Nanobody edits against flagellar protein FliL from Methylococcaceae

Target FliL sequence: MRLSVLLLSFLLMSSWAYANEGSSSGEGGMEYLEITPKITVNLAEPRSYLLVNVQLLAEGPKAVEKLKKHMPAIKHELIMLLSGRSTDSIQTMEQREALRKETAAAIKKTLEHYEDSDGFRDAFFSEFLINY

Starting nanobody, numbered sequentially along the chain: QVKLEESGGGSVQAGGSLRLSCAASGHIYDIRMMGWFRQVPGKEREGVARIKVKYGTTWYADSVRDRFTISQDNAKNTVYLQMNSLKLEDTAIYYCTLEMGVTVRRRVALEVWGQGTQVTVSS

Structure prediction before any mutation:
């Protein structure tokens, strides 16, 4: 393998990895920030819980730093929003999409309270687990 | 854990074809449904195609009906999206999703999403 072939392969792999890792890292430097650890809350039914992996979409490194700065407030808001829901209210794909939109709105409102909402774009669940 | 790995994305000229694959791995038990969503930056995610794994029942968004076909290989826990007659508006990140439901032996429902694969259609 000649050096020039290795350099081309590296550049292609780097581009692929960047695109996949960024998840539509298009205009404006979009970045996903994973909320860690995953959020677990009790549901309304006895011994039932919800576990979610929440991904935050932010445009630009300043928006990412603001999300990290306010992560404790964001996590608190998500726990309050998600806790105590009935399993029947989060069963269908339509119900989960409505919850996702509600989640994004709650995060935006939290950031607006601190005047740090610029660059926050969306939230979604990469994992949504109901234990009955 | 359950993970989804998408592949088959890339760039193609309008009118062309691509085939996406999504393989599920990890603690797979009772897959209820697998499917594809897509998202154009700045827009909401939209459903593209779904298959109810046990019955083979399919659903397609109106915008892709008759152009896209979802299929499955249950032995490999894999679904495919054959995309024909691609248009500029099909440019998006395509996400695979998997749903596992409650069974008599498992009291856990799970929805998982892949990291996405870029599809770009150019004129």
């Amino acid at each position: 393998m000649r050096l020039s072939v290795l350099l081309l392969s590296f550049l292609l792999m780097s581009s692929w990895a960047y695109a996949n890792e960024g998840s539509s890292s298009g205009e404006g430097g979009m970045e996903y920030l994973e909320i860690t650890p995953k959020i677990t809350v009790n549901l309304a039914e006895p011994r039932s819980y919800l576990l979610v992996n929440v991904q935050l979409l932010a445009e630009g490194p300043k928006a990412v730093e603001k999300l990290k700065k306010h992560m404790p407030a964001i996590k608190h808001e998500l726990i309050m929003l998600l806790s105590g829901r009935s399993t029947d209210s989060i069963q269908t794909m339509e119900q989960r999409e409505a919850l996702r939109k509600e989640t994004a709105a709650a995060i935006k409102k939290t950031l607006e309270h601190y005047e740090d909402s610029d660059g926050f774009r969306d939230a979604f669940f990469s994992e949504f687990l109901i234990n009955y | 854990q359950v993970k989804l790995e998408e592949s088959g994305g890339g760039s193609v000229q309008a009118g062309g074809s691509l085939r996406l694959s999504c393989a599920a791995s990890g603690h797979i038990y009772d897959i209820r449904m697998m499917g594809w969503f897509r998202q154009v930056p700045g827009k909401e995610r939209e459903g593209v195609a779904r298959i109810k794994v046990k019955y083979g029942t399919t659903w397609y968004a109106d915008s892709v009906r008759d152009r896209f076909t979802i299929s499955q290989d249950n032995a490999k826990n894999t679904v495919y999206l054959q995309m024909n007659s691609l248009k500029l508006e099909d440019t998006a990140i395509y996400y695979c999703t998997l749903e596992m439901g409650v069974t008599v032996r498992r009291r856990v429902a799970l929805e998982v999403w892949g990291q996405g694969t870029q599809v770009t259609v150019s004129s």

The structures and binding effects described here may be plausible, but all are computed predictions rather than measurements.

1. The first mutant is E111->R, in the nanobody's CDR3. In the starting design, our initial reference, E111 lies against target R96, forms a salt bridge with it, and shares a backbone hydrogen bond with target F128. Predicted affinity decreases sharply. The mutant has no reliable pose, but a likely cause is that two positive charges now meet where opposite charges were paired.

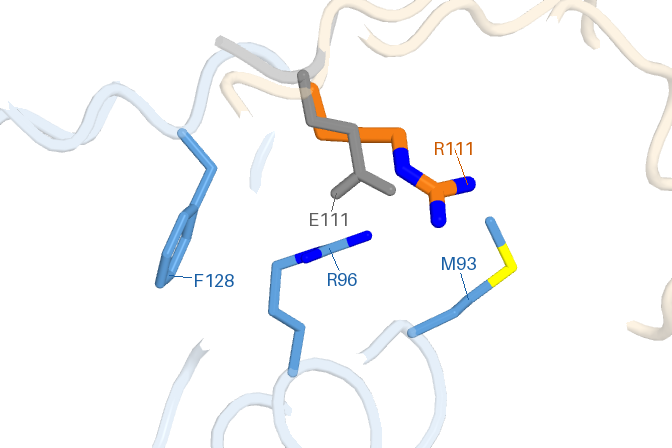
E111->R overlaid on the reference pose near target M93, R96 and F128, with the old side chain gray, the new one orange and target residues blue. Only one of the repeated predictions is pictured each time, with dashes for its possible hydrogen bonds; the description keeps to bonds found in a majority of the models.

2. L110->F changes a CDR3 leucine that rests on E127 and L129 of a target strand. The modelled interaction gets much weaker, and the binder cannot be placed with confidence. A rigid aromatic ring may fit this patch less well than a branched aliphatic side chain.

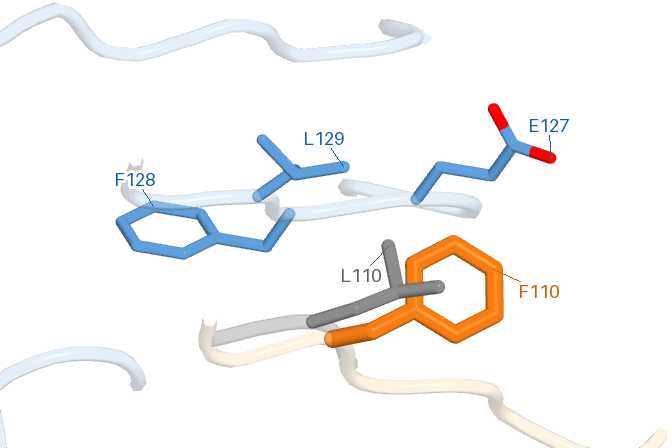
L110->F beside target E127, F128 and L129.

3. This mutant combines R50->D in CDR2 with R107->L in CDR3. Binder R50 only grazes target M93, while R107 lies against target Y132 and bonds to it backbone to backbone. The pair is predicted to diminish binding greatly. With no dependable pose and two arginines gone at once, the loss cannot be assigned to either edit.

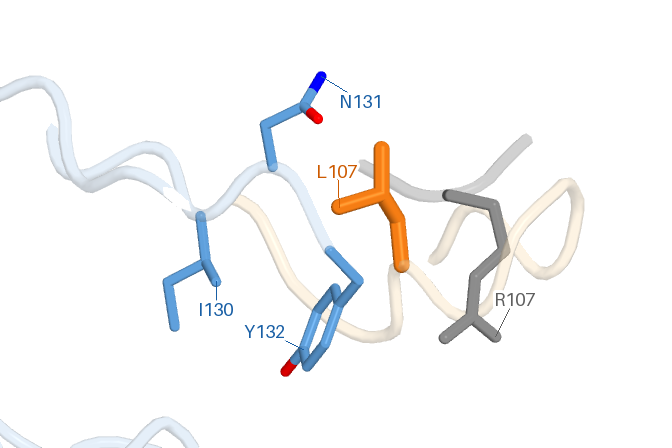
R107->L overlaid on the reference pose near target I130, N131 and Y132.

4. A109->G removes the methyl group from a CDR3 residue whose backbone hydrogen-bonds to that of target I130. Predicted affinity falls steeply, and no trustworthy pose emerges. Glycine can make the same bond in principle, but its flexibility probably makes this stretch harder to hold against the target strand.

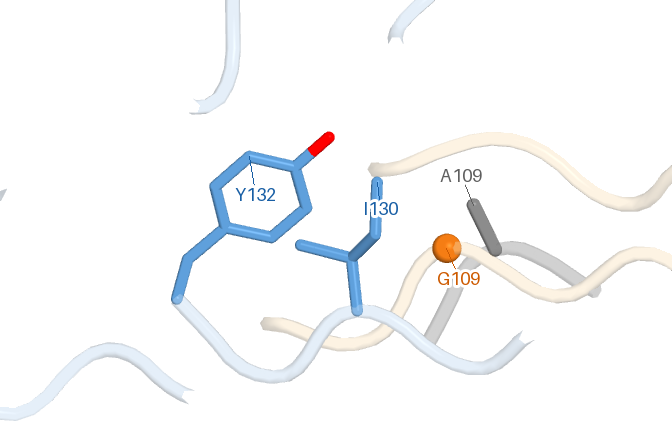
A109->G next to target I130 and Y132.

5. T97->V and V108->S come together, both in CDR3. Binder T97 has no lasting target contact, and V108 sits against target L129. The modelled interaction gets stronger. The pose shifts, and S108 touches target N131 as well as L129, while V97 still has no consistent partner. A small polar residue plausibly suits the neighboring asparagine, though either edit could be responsible. Both pass into the new reference.

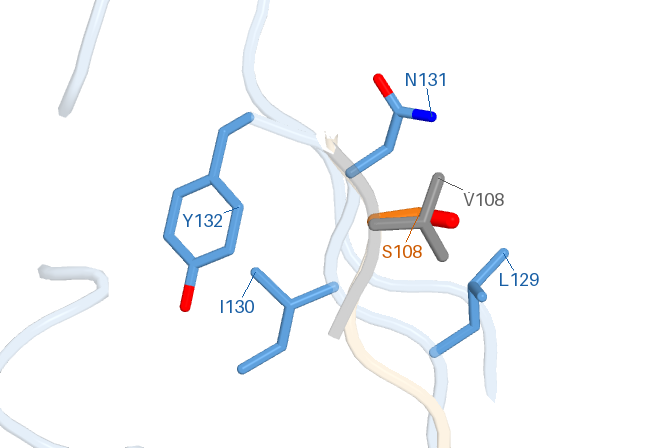
V108->S alongside target L129, I130, N131 and Y132.

6. The next CDR3 pair is G101->A and A109->L. Binder G101 makes no persistent target contact, and A109 has its backbone bond to target I130. Together the edits are predicted to boost binding. L109 keeps that bond and adds side-chain contact with I130, a natural hydrophobic match, while A101 remains without a partner. As the pose moves, binder R106 gains a hydrogen bond to the backbone of target R47 and contact with target N131. Binder V102 leaves target Y132, and framework R45 comes near the like charge of target R100. The leucine is an attractive explanation, but alanine might also stiffen the loop. Both edits are kept.

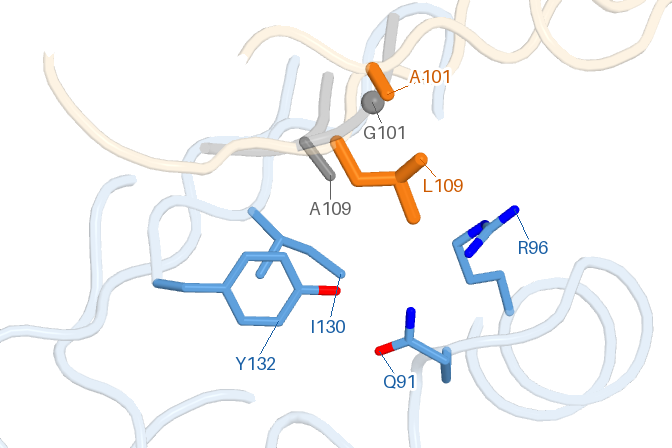
A109->L and G101->A, with target Q91, R96, I130 and Y132.

7. R106->I is paired with L109->W. Binder R106, also in CDR3, bonds to the target's R47 backbone and leans on its Y49 and N131, while L109 holds target I130. Predicted affinity decreases heavily. I106 has no stable contact, whereas W109 keeps the backbone bond and spreads over target R96, F128 and I130. In the altered pose, binder V102 reaches target L129 and S108 bonds to target N131, but R107 loses its backbone bond to target Y132 and L110 leaves target E127. The bulky ring may disturb the strand pairing, the arginine may be missed, or both. The reference stays.

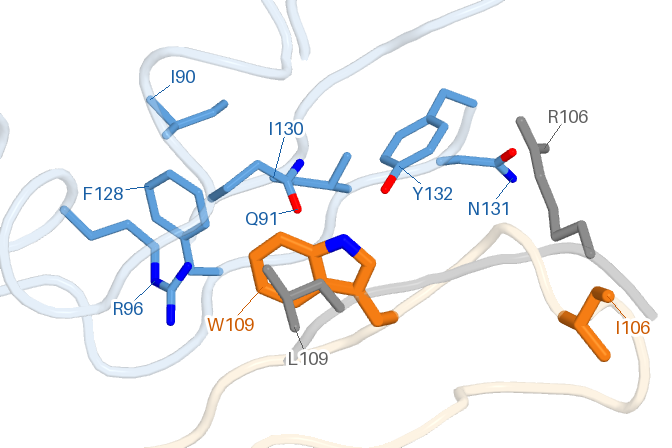
L109->W and R106->I among target I90, Q91, R96, F128, I130, N131 and Y132.

8. R106->Y alone replaces the arginine that reaches target R47, Y49 and N131. The modelled interaction weakens. Y106 finds no regular partner on the target, which suggests that a stiff ring cannot reproduce the flexible reach and hydrogen bonding of arginine.

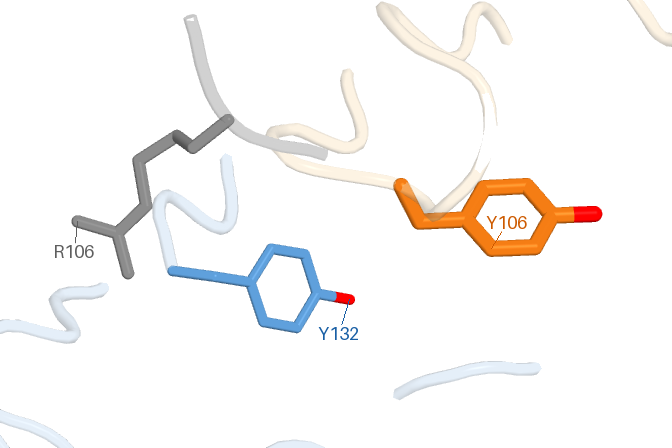
R106->Y near target Y132, with the reference binder overlaid on the mutant's pose.

9. S108->V restores the starting residue where the reference's serine now touches only target N131. Predicted affinity is essentially unchanged. V108 rests on target L129 instead, and binder R106 picks up a hydrogen bond to N131. The position seems to accept either small residue, so serine may not explain the gain in mutant 5, although the surrounding loop has since changed. The reference retains S108.

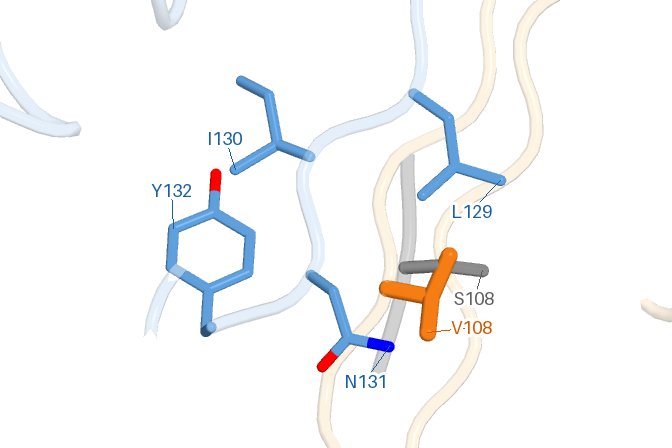
S108->V with target L129, I130, N131 and Y132.

10. V102->F enlarges a CDR3 residue that has no sustained target contact in the reference. Predicted affinity increases. F102 has none either, but binder S108 goes from simply touching target N131 to hydrogen-bonding with it. The ring might help shape the loop, though its contacts do not explain the gain. This mutant becomes the reference.

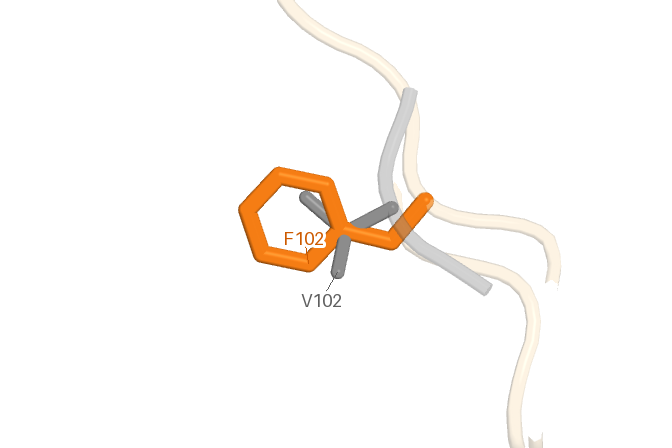
V102->F, with no target residue close enough to be drawn.

11. R106->G comes with L109->E. The arginine contacts target R47, Y49 and N131, and the leucine lies on target I130. This combination is predicted to diminish binding severely. The pose changes and G106 merely brushes target Y132. E109 keeps the backbone bond, forms a salt bridge with target R96, and touches and hydrogen-bonds to Y132. Its side chain no longer rests on I130, however, and binder E111 stops lying against R96. The new polar contacts apparently cannot make up for what the two edits remove.

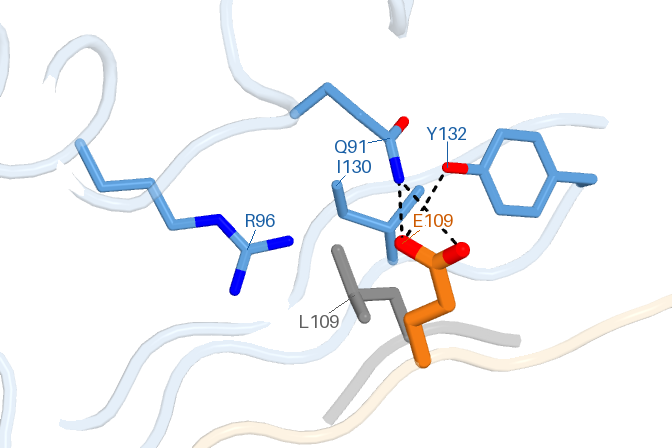
L109->E amid target Q91, R96, I130 and Y132.

12. Here the edits are R106->K and E111->M. Binder R106 spans target R47, Y49 and N131, and E111 pairs with the charge of target R96. The modelled interaction becomes far weaker. K106 preserves the R47 bond and N131 contact but loses Y49. M111 keeps the backbone bond to target F128 and lies against target M93 and R96, and framework W113 gains contact with target F125. The missing salt bridge is a likely contributor, though the lysine may share the blame.

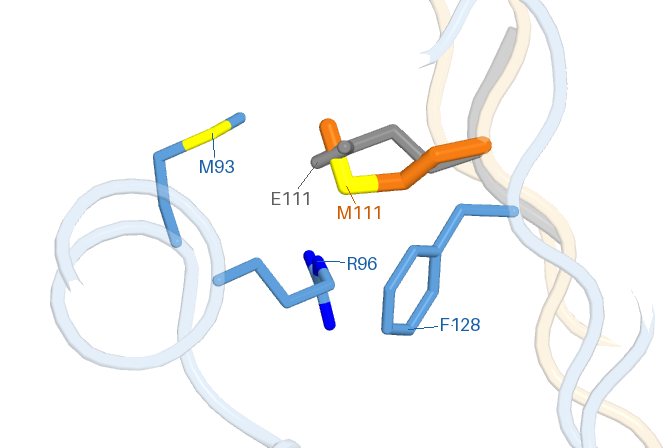
E111->M close to target M93, R96 and F128.

13. R106->Y returns, now on the reference carrying F102, and again replaces the contacts with target R47, Y49 and N131. This time the drop in predicted affinity is large. Y106 touches only N131, the binder shifts, and framework Q39 loses a hydrogen bond to target D122. In both backgrounds tyrosine lacks the R47 bond and Y49 contact, which supports the idea that they matter.

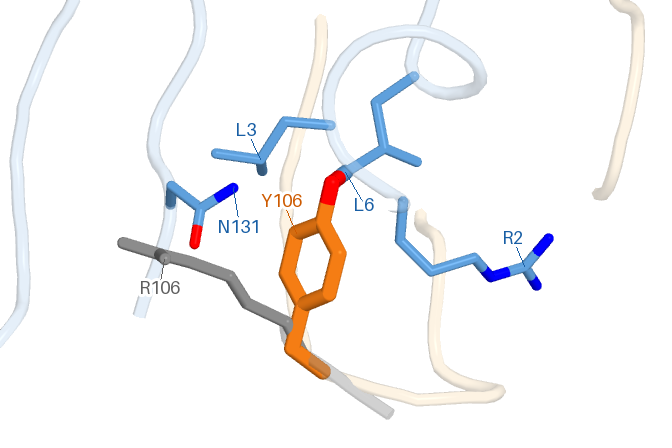
R106->Y with target R2, L3, L6 and N131, the reference binder overlaid on the mutant's pose.

14. E111->H is a single edit at the glutamate that bridges to target R96 and shares a backbone bond with target F128. It is predicted to diminish binding substantially. H111 retains the backbone bond, touches target M93 and R96, and even hydrogen-bonds to R96. With the pose displaced, binder R106 and W113 gain contact with target R47 and F125 respectively, but L109 loses its side-chain contact with target I130. A hydrogen bond from a largely neutral histidine seems a poor substitute for a charge pair.

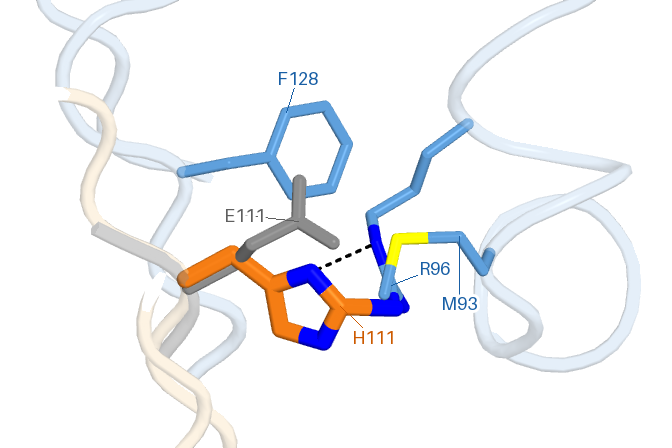
E111->H by target M93, R96 and F128.

15. R107->L, now without the CDR2 edit, changes the residue that lies along target Y132 and bonds to its backbone. Predicted affinity decreases. The pose moves, yet L107 keeps both interactions, so the contacts offer no clear reason. Arginine may simply be better suited to the surface beside the tyrosine ring.

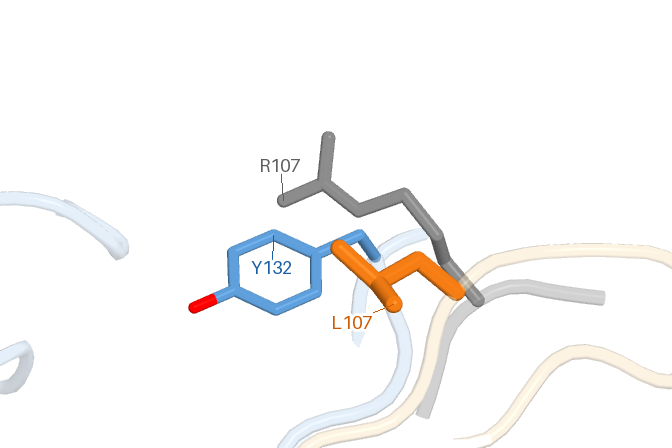
R107->L at target Y132, with the reference binder overlaid on the mutant's pose.

16. E111->F puts an aromatic ring in place of the salt-bridge partner of target R96. The modelled interaction gets weaker, though less so than with histidine. F111 keeps the backbone bond and nestles against target R96 and F128, while binder F102 reaches target L129. This packing may recover part of what is lost with the negative charge.

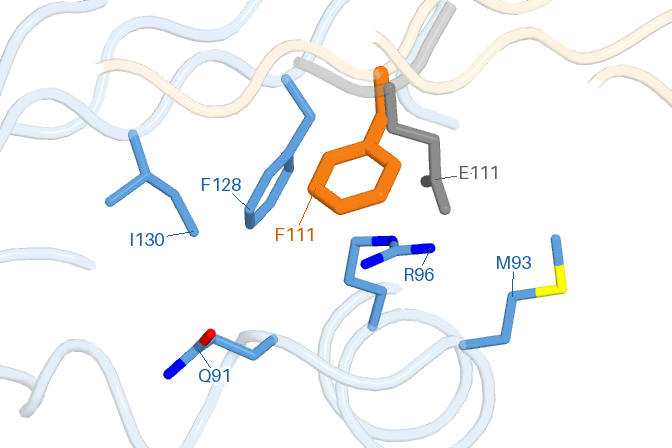
E111->F surrounded by target Q91, M93, R96, F128 and I130.

17. R106->K is combined with L110->F. The arginine engages target R47, Y49 and N131, and the leucine covers target E127 and L129. A large decrease in predicted affinity follows. K106 retains only N131, and binder S108 loses its hydrogen bond to that residue. F110 touches the same two residues as leucine did. The polar contacts around N131 look weakened, but phenylalanine also fared badly alone in mutant 2, so both edits may contribute.

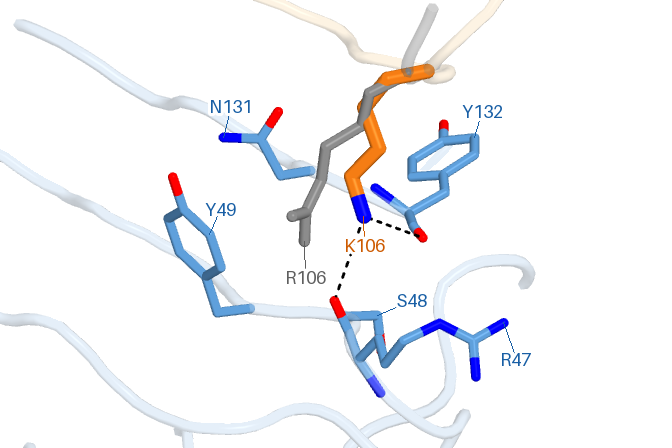
R106->K near target R47, S48, Y49, N131 and Y132.

18. L109->K replaces the leucine that rests on target I130 and bonds to its backbone. The modelled interaction is much weaker. K109 keeps the backbone bond and adds hydrogen bonds to target Q91, including its backbone. It also gives up the hydrophobic contact with I130 and brings a positive charge near target R96, which together probably outweigh the new bonds.

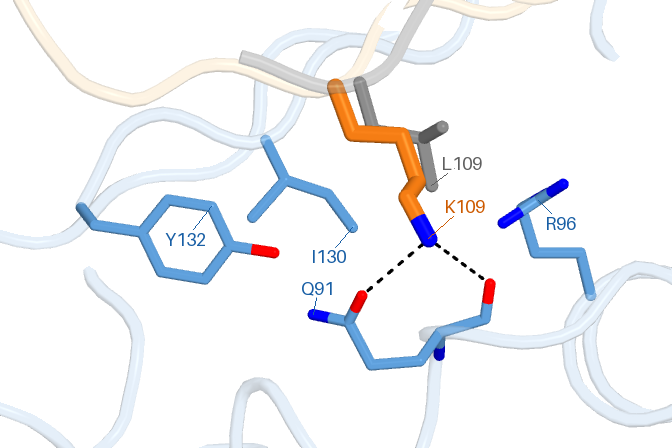
L109->K with target Q91, R96, I130 and Y132.

The best design overall is mutant 10, carrying T97->V, G101->A, V102->F, V108->S and A109->L. Its predicted affinity is far higher than that of the starting design, and its interface is modelled with confidence.

Final sequence: QVKLEESGGGSVQAGGSLRLSCAASGHIYDIRMMGWFRQVPGKEREGVARIKVKYGTTWYADSVRDRFTISQDNAKNTVYLQMNSLKLEDTAIYYCVLEMAFTVRRRSLLEVWGQGTQVTVSS

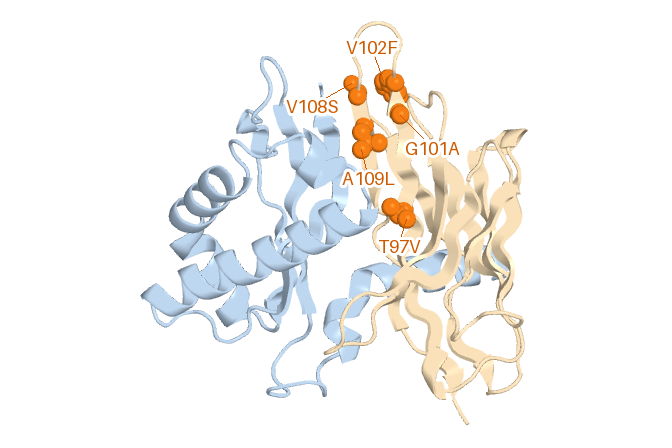
The whole final complex, with the target pale blue, the binder pale orange and side chains that differ from the start as orange spheres.

What the predictions favor against FliL is an extended CDR3 paired with the target's C-terminal strand. Binder R107, L109, E111 and the adjoining framework W113 make backbone bonds to target Y132, I130, F128 and S126 respectively. Around them, binder M33, F37 and V97 meet target M93, while Q39, E44 and Y95 make polar contacts with target D122, K101 and Y32. Of these supporting positions, only 97 is varied here.

Among side chains, the models prefer glutamate at binder 111, which joins E99 in pairing with target R96. They favor leucine at 109 against target I130, leucine at 110 over target E127 and L129, arginine at 106 to reach target R47, Y49 and N131, and arginine at 107 beside target Y132. Position 108 accepts serine or valine, and phenylalanine at 102 appears to help indirectly.

The predictions argue against positive charges facing target R96, losing the acid at binder 111, glycine at 109, phenylalanine at 110, tyrosine at 106 and leucine at 107. Tryptophan and glutamate at 109 also look unpromising, though each appears only alongside an edit at 106. New contacts alone are a poor guide, since several mutants gain them and still lose predicted affinity.